# Reshaping a nanobody against a serine/threonine kinase

The surface covered by this nanobody belonged to a non-specific serine/threonine protein kinase from Protostomia, and the sequence used may be a single domain. Its strands displayed hydrophobic side chains bordered by charged ones, next to a loop carrying a phenylalanine.

Target sequence: MANLANIHAKETVISDDYKITDKVLGLGINGKVLECYHRKTWEKYALKVLRDEPKSRREVDLHLRANGCKNIVKIIDVYYHPFPKVPSILVVMEW

Starting nanobody (VHH): QVQLQESGGGLVQPGGSLRLSCAASGSDEIYLYAGWYRQVPGKERELVATILLNVLESFADSARGRFTISRGNAKNTVYLQMNNLKPEDTAVYYCWSYSSGRSRTETWGQGTQVTVSS

Predicted starting complex, target first:
Amino acid sequence: MANLANIHAKETVISDDYKITDKVLGLGINGKVLECYHRKTWEKYALKVLRDEPKSRREVDLHLRANGCKNIVKIIDVYYHPFPKVPSILVVMEW
Amino acid sequence: QVQLQESGGGLVQPGGSLRLSCAASGSDEIYLYAGWYRQVPGKERELVATILLNVLESFADSARGRFTISRGNAKNTVYLQMNNLKPEDTAVYYCWSYSSGRSRTETWGQGTQVTVSS
Repeated sequence: MANLANIHAKETVISDDYKITDKVLGLGINGKVLECYHRKTWEKYALKVLRDEPKSRREVDLHLRANGCKNIVKIIDVYYHPFPKVPSILVVMEW
Repeated sequence: QVQLQESGGGLVQPGGSLRLSCAASGSDEIYLYAGWYRQVPGKERELVATILLNVLESFADSARGRFTISRGNAKNTVYLQMNNLKPEDTAVYYCWSYSSGRSRTETWGQGTQVTVSS
């Protein structure tokens, strides 16, 4: 099934695809934004790290629905990491 | 392969503080997920604190408000700051990490003893 839907949460390890730096690009109420680079193309992206909770899921879902809009930062990849105590949604976005 | 070495344990009076350090060797990459467990003899290891990258922290109820977890400037170090220690905190503390890179693997340190006694 198309996740509209060519963007869906990956369960692979994000660090296999992206090199994540510890450089914080900004602070949000729901999480920090980090710098990352795609390992194959070396293009720079922003990485948003959110706890997996209803507000975060709603935020990501609404953003994905708006992904085609010209004034919206585009989501490139979404990862889900079901770590104990810190289940997380990792959102890679255009720089 | 990655090796983890804890330090900073010792004997301290109730109400005191200790800072545990976990140094990693064998890898230059930032760990995706790291943390601390502790174990009292005869019981299972229990999670104390975790950190995802350098942005999301989690704490067991028994540690919340008293402990903090952080990464050092060098990506290979994780710290556990323990304040207002209680006798119940007496345990062997283990550093734990979930490696990033080609495949996921778990790595454990050798443990460091923390004893809180009056």

All structures and binding effects described here were computed, and none was measured. Numbering runs sequentially along each chain, not by an antibody scheme, and residues belong to the binder unless marked as the target's.

At the start, L53, V55 and L56 of CDR2 lay across strand residues including target I20, L34 and V49. In CDR1, Y33 rested against target F83 and V86, and E29 formed a salt bridge with target R39. Each candidate was built from, and compared with, the best design so far, called the reference.

## The strand face and its edges

The short version for L32S+V55Y: much worse predicted binding. L32 in CDR1 had touched target I14, and V55 had sat against target K32, L34 and V49, but the candidate could not be placed reliably. Serine may have removed useful hydrophobic surface, or tyrosine may have crowded the strands. The starting design remained the reference.

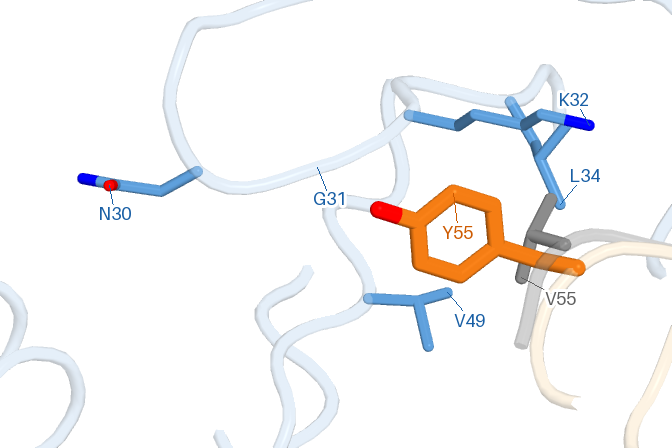
V55Y is shown near target K32, L34 and V49, with the old side chain gray, the new one orange and target residues blue. Throughout, dashed lines are the polar contacts of just the one model drawn; only those that persist from model to model count as bonds in the text.

The predicted verdict on S58G+S100G was improved binding. Position 58 in CDR2 grazed target K85 and V86 before and after, while position 100 in CDR3 brushed target S15 and now also D16. Elsewhere, Y33 gained packing and a hydrogen bond with target H81, framework L47 met target P84, and L52 left target F83. Either glycine may have let the binder settle differently. This candidate became the reference.

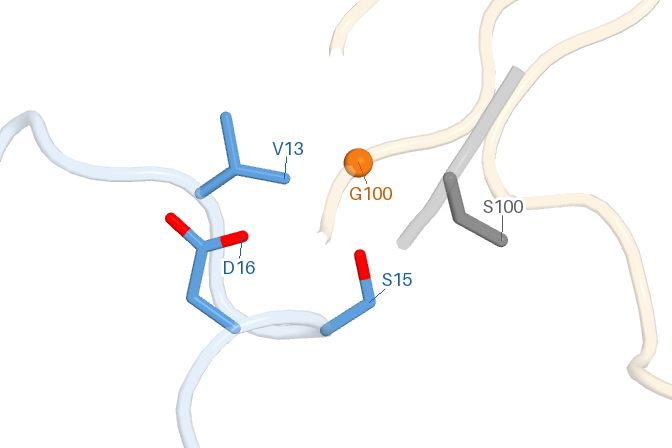
S100G is shown beside target V13, S15 and D16.

N54Q+G100R, applied to this reference, yielded a binder predicted to be tighter. In CDR2, Q54 kept asparagine's backbone hydrogen bond to target K32, added one to the backbone of target D22, and lay against target D22 and L34. R100 reached target S15 and R39, despite sharing the latter's positive charge. Glutamine's longer reach was a plausible benefit, though neither mutation was tested alone. Both were carried forward.

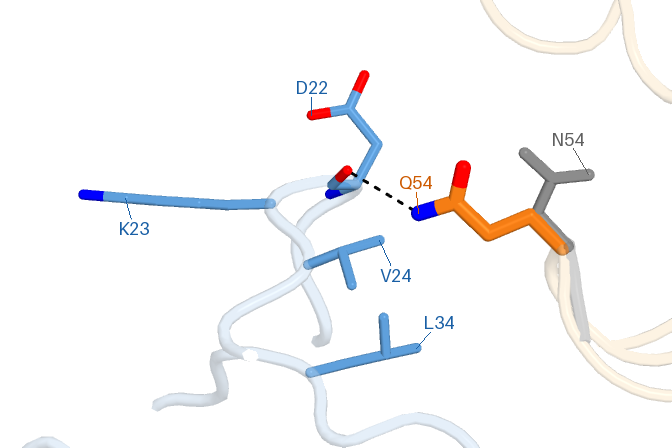
N54Q is shown with target D22, K23, V24 and L34.

Against the target, the T50V+Q54W candidate was predicted to perform on par with the reference. V50 in CDR2 met target F83 and V86 as threonine had. W54 gave up the hydrogen bond to target D22 but spread onto target T21, so added packing may have offset a polar loss. Neither mutation was kept.

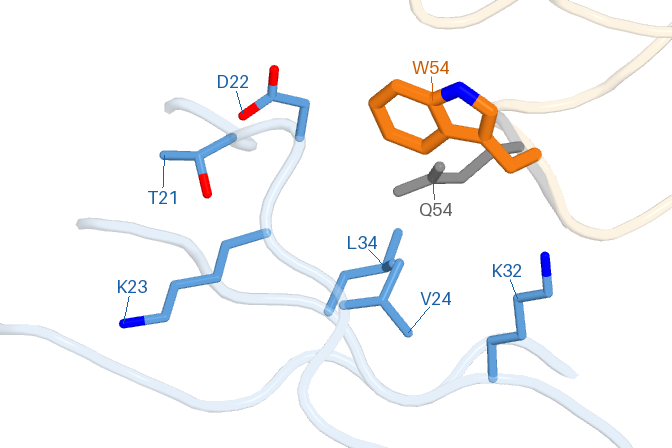
Q54W is shown among target T21, D22, K32 and L34.

## CDR1 and CDR2 between the strands and the phenylalanine loop

I'd call L32P+Y33V a predicted loser for binding. Position 32 shifted from target I14 to S15. V33 still touched target F83 but lacked tyrosine's contact with target V86 and its hydrogen bond to target H81. Valine was probably too short to span this site, and proline may also have constrained CDR1.

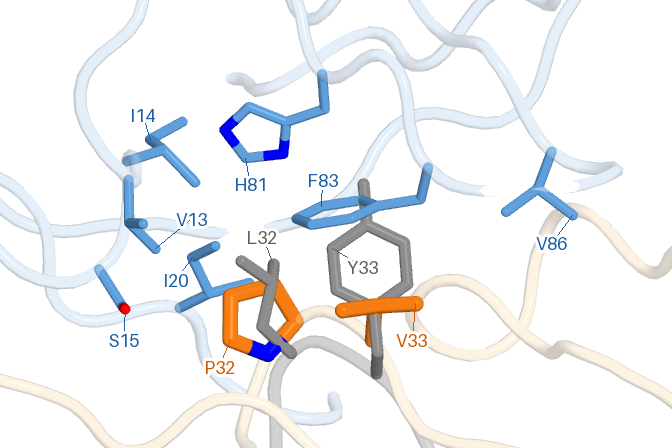
Y33V and L32P are shown with target I14, S15, H81, F83 and V86.

For E29R+L53Q+F59T, the prediction in short was far worse binding. No dependable complex emerged. E29 had paired with target R39, which an arginine would be expected to repel, and L53 had covered target I20 and L34, poor partners for a polar amide. F59 in CDR2 had only skimmed target K85, although its share of the loss could not be separated.

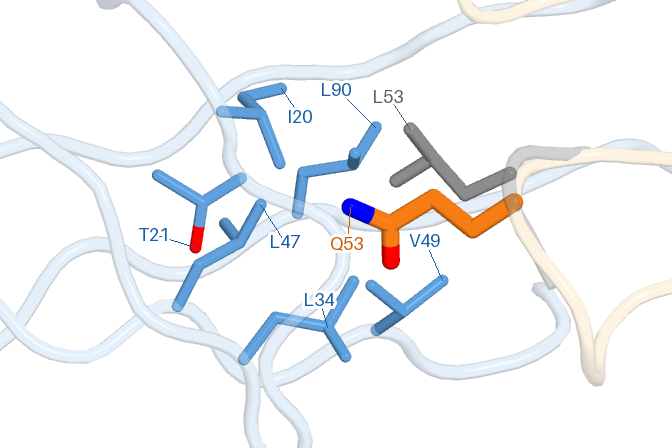
L53Q is overlaid on the earlier design's pose, near target I20, L34 and V49.

The computed verdict on T50V+L52I+F59W was sharply reduced binding. Positions 50 and 59 kept their contacts, while position 52 moved from target V49 to V86. Q54 lost its hydrogen bonds to target D22 and K32, and Y33 left target V86. Since T50V had appeared in a neutral candidate, isoleucine's different branching or tryptophan's bulk seemed the likelier disturbance.

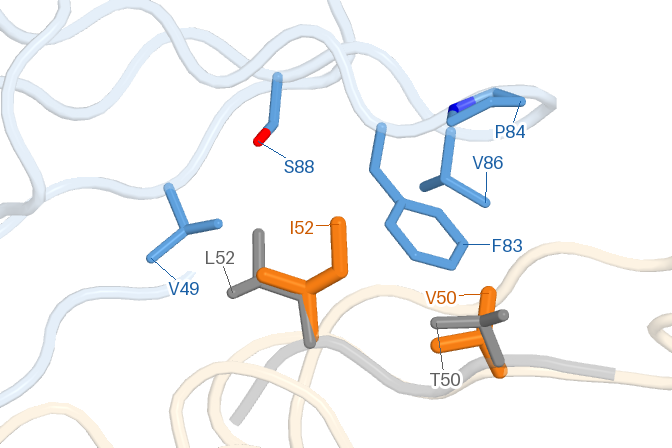
T50V and L52I are shown against target V49, F83 and V86.

Applying L52M+L56W+R100W gave a binder expected to be much looser. L52 and L56 had shared target V49, L56 had also met target R51, and R100 had lain against target S15 and R39. The candidate's position was too uncertain to reveal new contacts, but larger side chains may not have fitted where the leucines did.

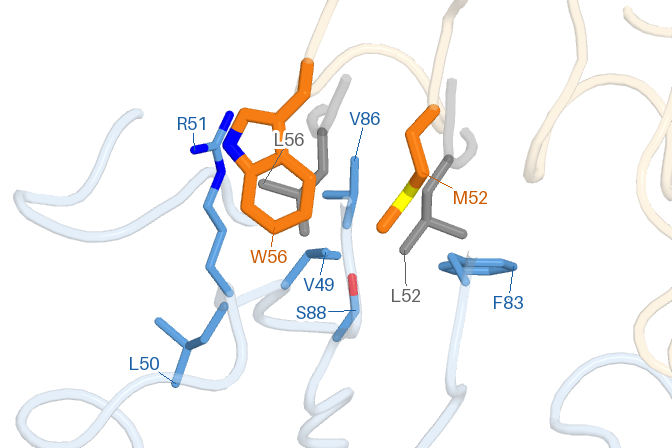
L56W and L52M are shown with target V49, R51 and V86.

The Q54G+R100G candidate performed worse than the reference in modelled binding. G54 held no lasting contact, giving up glutamine's interactions with target D22, K32 and L34. G100 only brushed target S15, and L32 left target I14. Both glutamine and tryptophan had supplied packing at position 54, so its removal was a reasonable suspect.

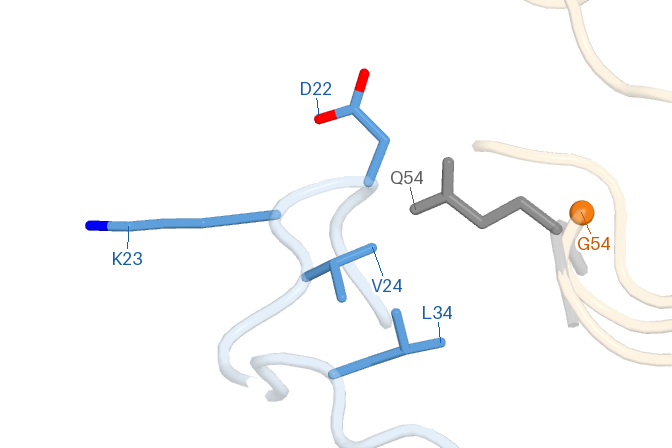
Q54G is shown near target D22, V24 and L34.

## The length of CDR2 and its neighbors

I'd rate L52E+L53E+G58A a heavy loser for predicted binding. The leucines had covered target V49, I20 and L34, and G58 had lain lightly against target K85 and V86. No trustworthy arrangement was found for the candidate. Burying carboxylates on hydrophobic strands would strip them of water without offering a compensating charge, which probably contributed.

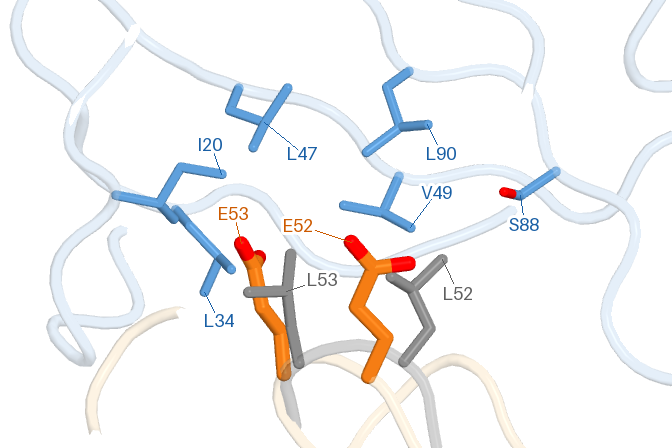
L53E and L52E are overlaid on the earlier design's pose, by target I20, L34, V49 and L90.

The short version for I30P+L53A+G58E: binding was expected to be far worse. I30 in CDR1 had leaned on target D22, and the candidate's contacts could not be assigned with confidence. Alanine may have left target I20 and L34 uncovered, proline may have bent CDR1, and glutamate may have lacked room near target K85 and V86.

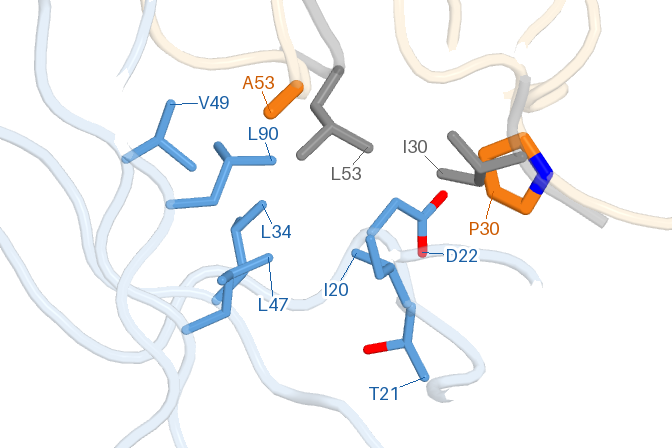
L53A and I30P are shown with target I20, T21, D22 and L34.

The verdict on G58A+R100G was greatly reduced predicted binding. A58 grazed target K85 and V86 just as glycine had, while G100 traded arginine's contacts for a faint touch on target V13. The Y33 hydrogen bond switched from target H81 to S88, and T50 left target F83. Contacts at the mutated sites hardly explained so large a loss, but even a methyl group at position 58 may have altered how CDR2 sat.

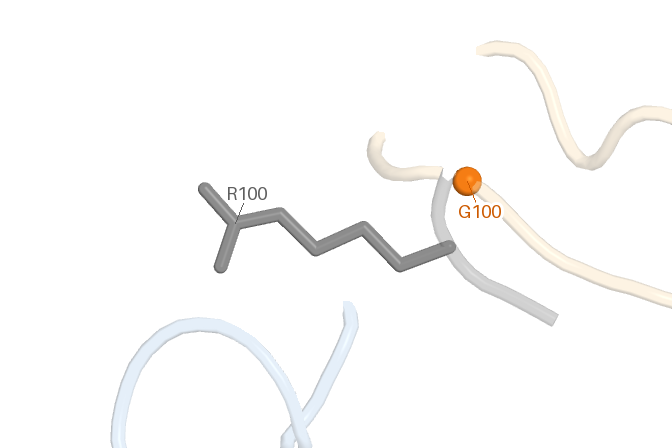
R100G is shown with the old binder laid onto the new pose and no target residue close enough to draw.

L32V+Y33S, introduced into the reference, yielded a looser binder in the prediction. V32 touched target F83 instead of I14. S33 retained target F83 but reached neither target H81 nor V86. Serine has a hydroxyl, as tyrosine does, but presumably could not deliver it to the same place without the ring.

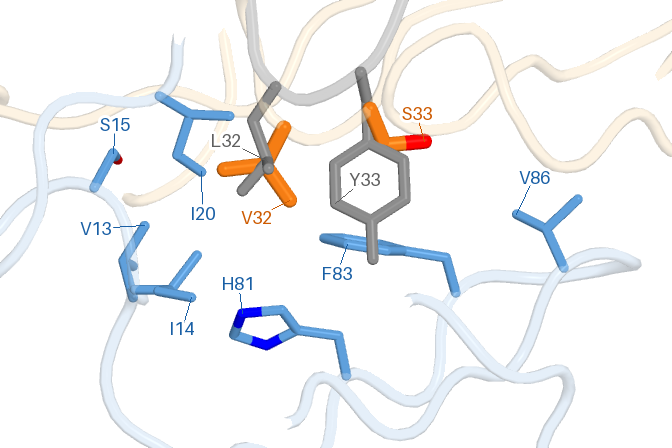
L32V and Y33S are shown near target I14, H81, F83 and V86.

Against the target, I30S+G58K was computed to perform far worse than the reference. The binder found no convincing placement. Serine may have weakened the packing that I30 had made with target D22, while lysine brought bulk and positive charge to a site beside target K85. Alanine, glutamate and lysine at position 58 had now all accompanied large losses, suggesting a problem of space or backbone shape more than charge.

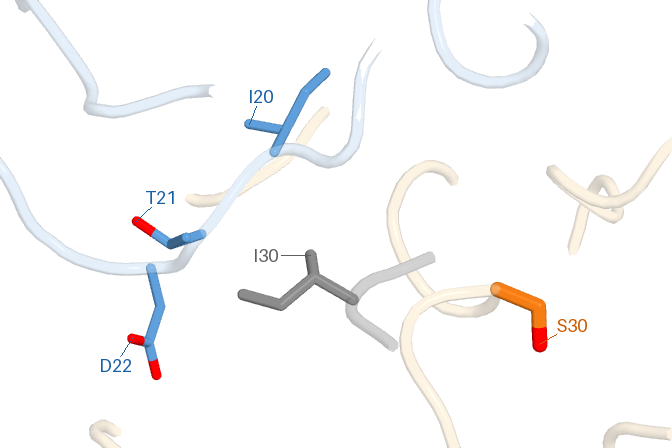
I30S is overlaid on the earlier design's pose, beside target I20, T21 and D22.

I'd call L32I+L52F a loser by a wide margin for predicted binding. I32 only skimmed target I14, where leucine had packed. F52 extended beyond target V49 to target V86, S88 and L90, but T50 left target F83 and Q54 stopped packing against target D22. The ring may have won its contacts by displacing its neighbors. The reference was still the design that had gained N54Q+G100R.

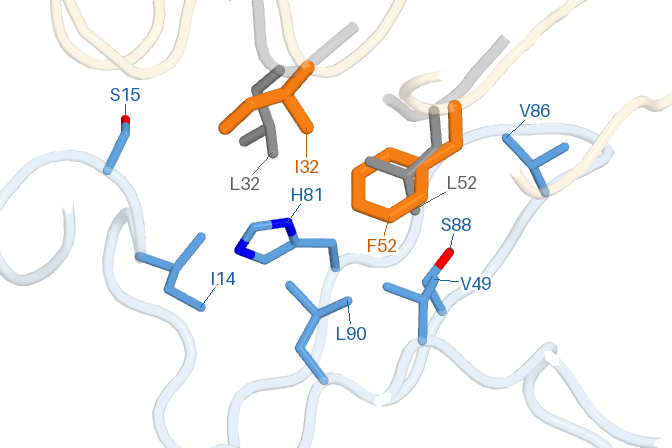
L52F and L32I are shown with target I14, V49, V86, S88 and L90.

## The CDR2 backbone, the strands and the periphery

In brief, A34M+E57P+R100G gave better predicted binding. Position 34 in CDR1 had no stable target contact before or after. P57 in CDR2 preserved glutamate's backbone hydrogen bond to target R51, and G100 ended the close approach of like charges at target R39. I30 gained target T21 and L56 gained target V86, although Q54 lost its packing with target D22 and its bond to target K32. Proline may have stiffened a useful backbone shape, but no single mutation could be credited. This candidate became the reference.

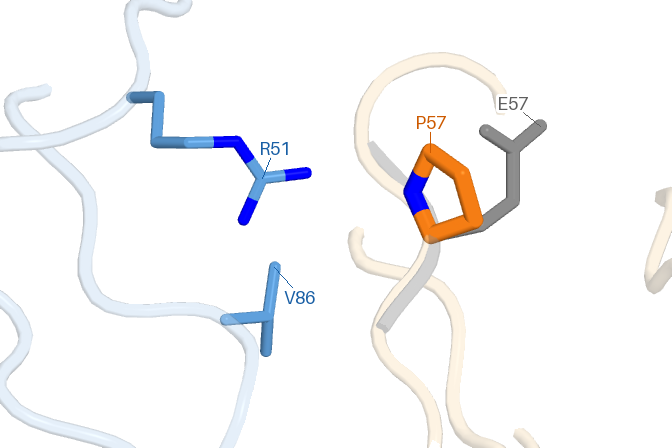
E57P is shown with target R51 and V86.

The modelled verdict on V55D+F59L was severely reduced binding. V55 had nestled against target L34 and V49, whereas D55 only grazed target K32. Neighboring Q54 lost its hold on target D22 and L34. Position 59 stayed in faint contact with target K85, so a charge on the hydrophobic strands seemed the likelier cause. Both mutations were dropped.

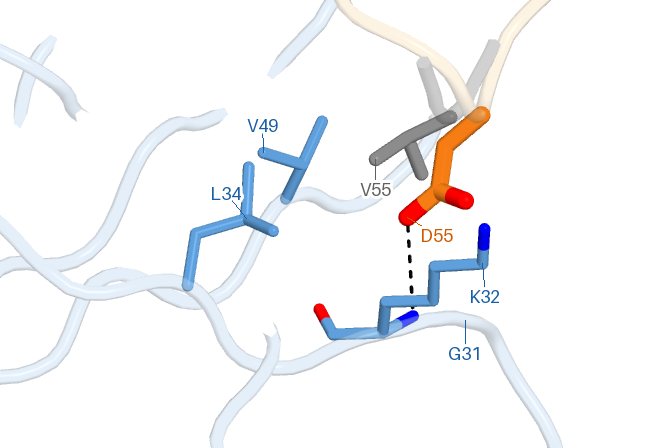
V55D is shown near target G31, K32, L34 and V49.

Y31F+S103G, applied to the reference, yielded a binder predicted to be equivalent to it. Neither position 31 in CDR1 nor position 103 in CDR3 engaged the target steadily, before or after, so the lost hydroxyls probably mattered little. The reference was retained.

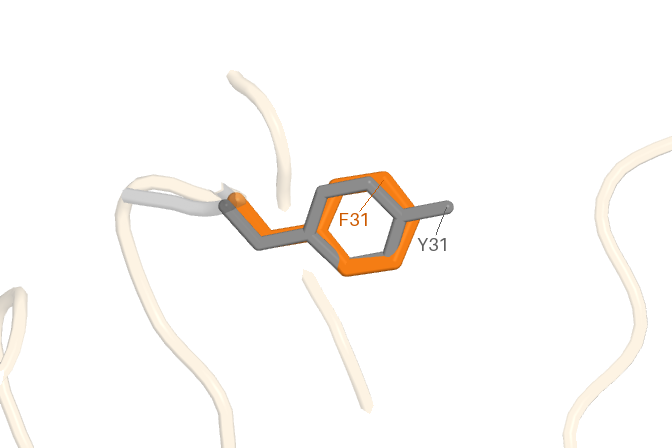
Y31F is shown with no target residue near enough to draw.

## The whole interface

The best design overall was the one produced by A34M+E57P+R100G, which differed from the start by A34M+N54Q+E57P+S58G+S100G. It was predicted to bind far better than the starting nanobody, with a confidently modelled interface.

Final nanobody: QVQLQESGGGLVQPGGSLRLSCAASGSDEIYLYMGWYRQVPGKERELVATILLQVLPGFADSARGRFTISRGNAKNTVYLQMNNLKPEDTAVYYCWSYSGGRSRTETWGQGTQVTVSS

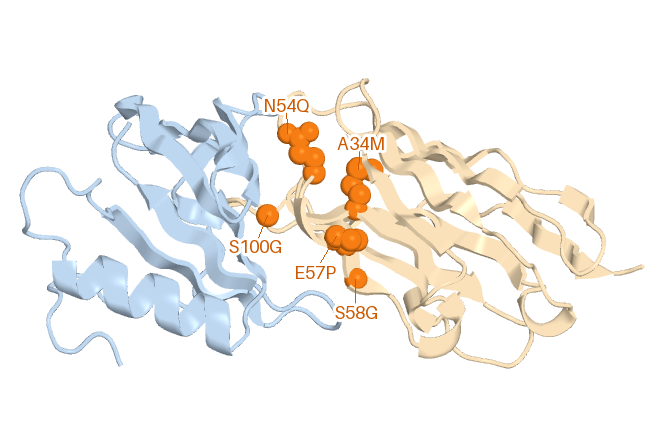
The final complex is shown with the target pale blue, the binder pale orange and the side chains that differ from the start as orange spheres.

The predictions favored medium-sized aliphatic side chains over the target's strands, with L52, L53, V55 and L56 covering target I20, L34 and V49. Beside them, they favored a side chain at position 54 long enough to reach target D22 and L34, as glutamine and tryptophan were. In CDR1, they preferred leucine at 32 against target I14, and tyrosine at 33 to span target H81, F83 and V86. Glycine at 58 and proline at 57 accompanied gains, while position 100 showed no consistent preference. Around the rim, the final model paired E29 with target R39, D61 with target K85, and R104 with target D16.

Because mutations always came in groups, these preferences remained inferences. The predictions argued against charged, polar or bulky aromatic replacements in the aliphatic patch of CDR2, against shortening L53 or Y33, and against replacing G58.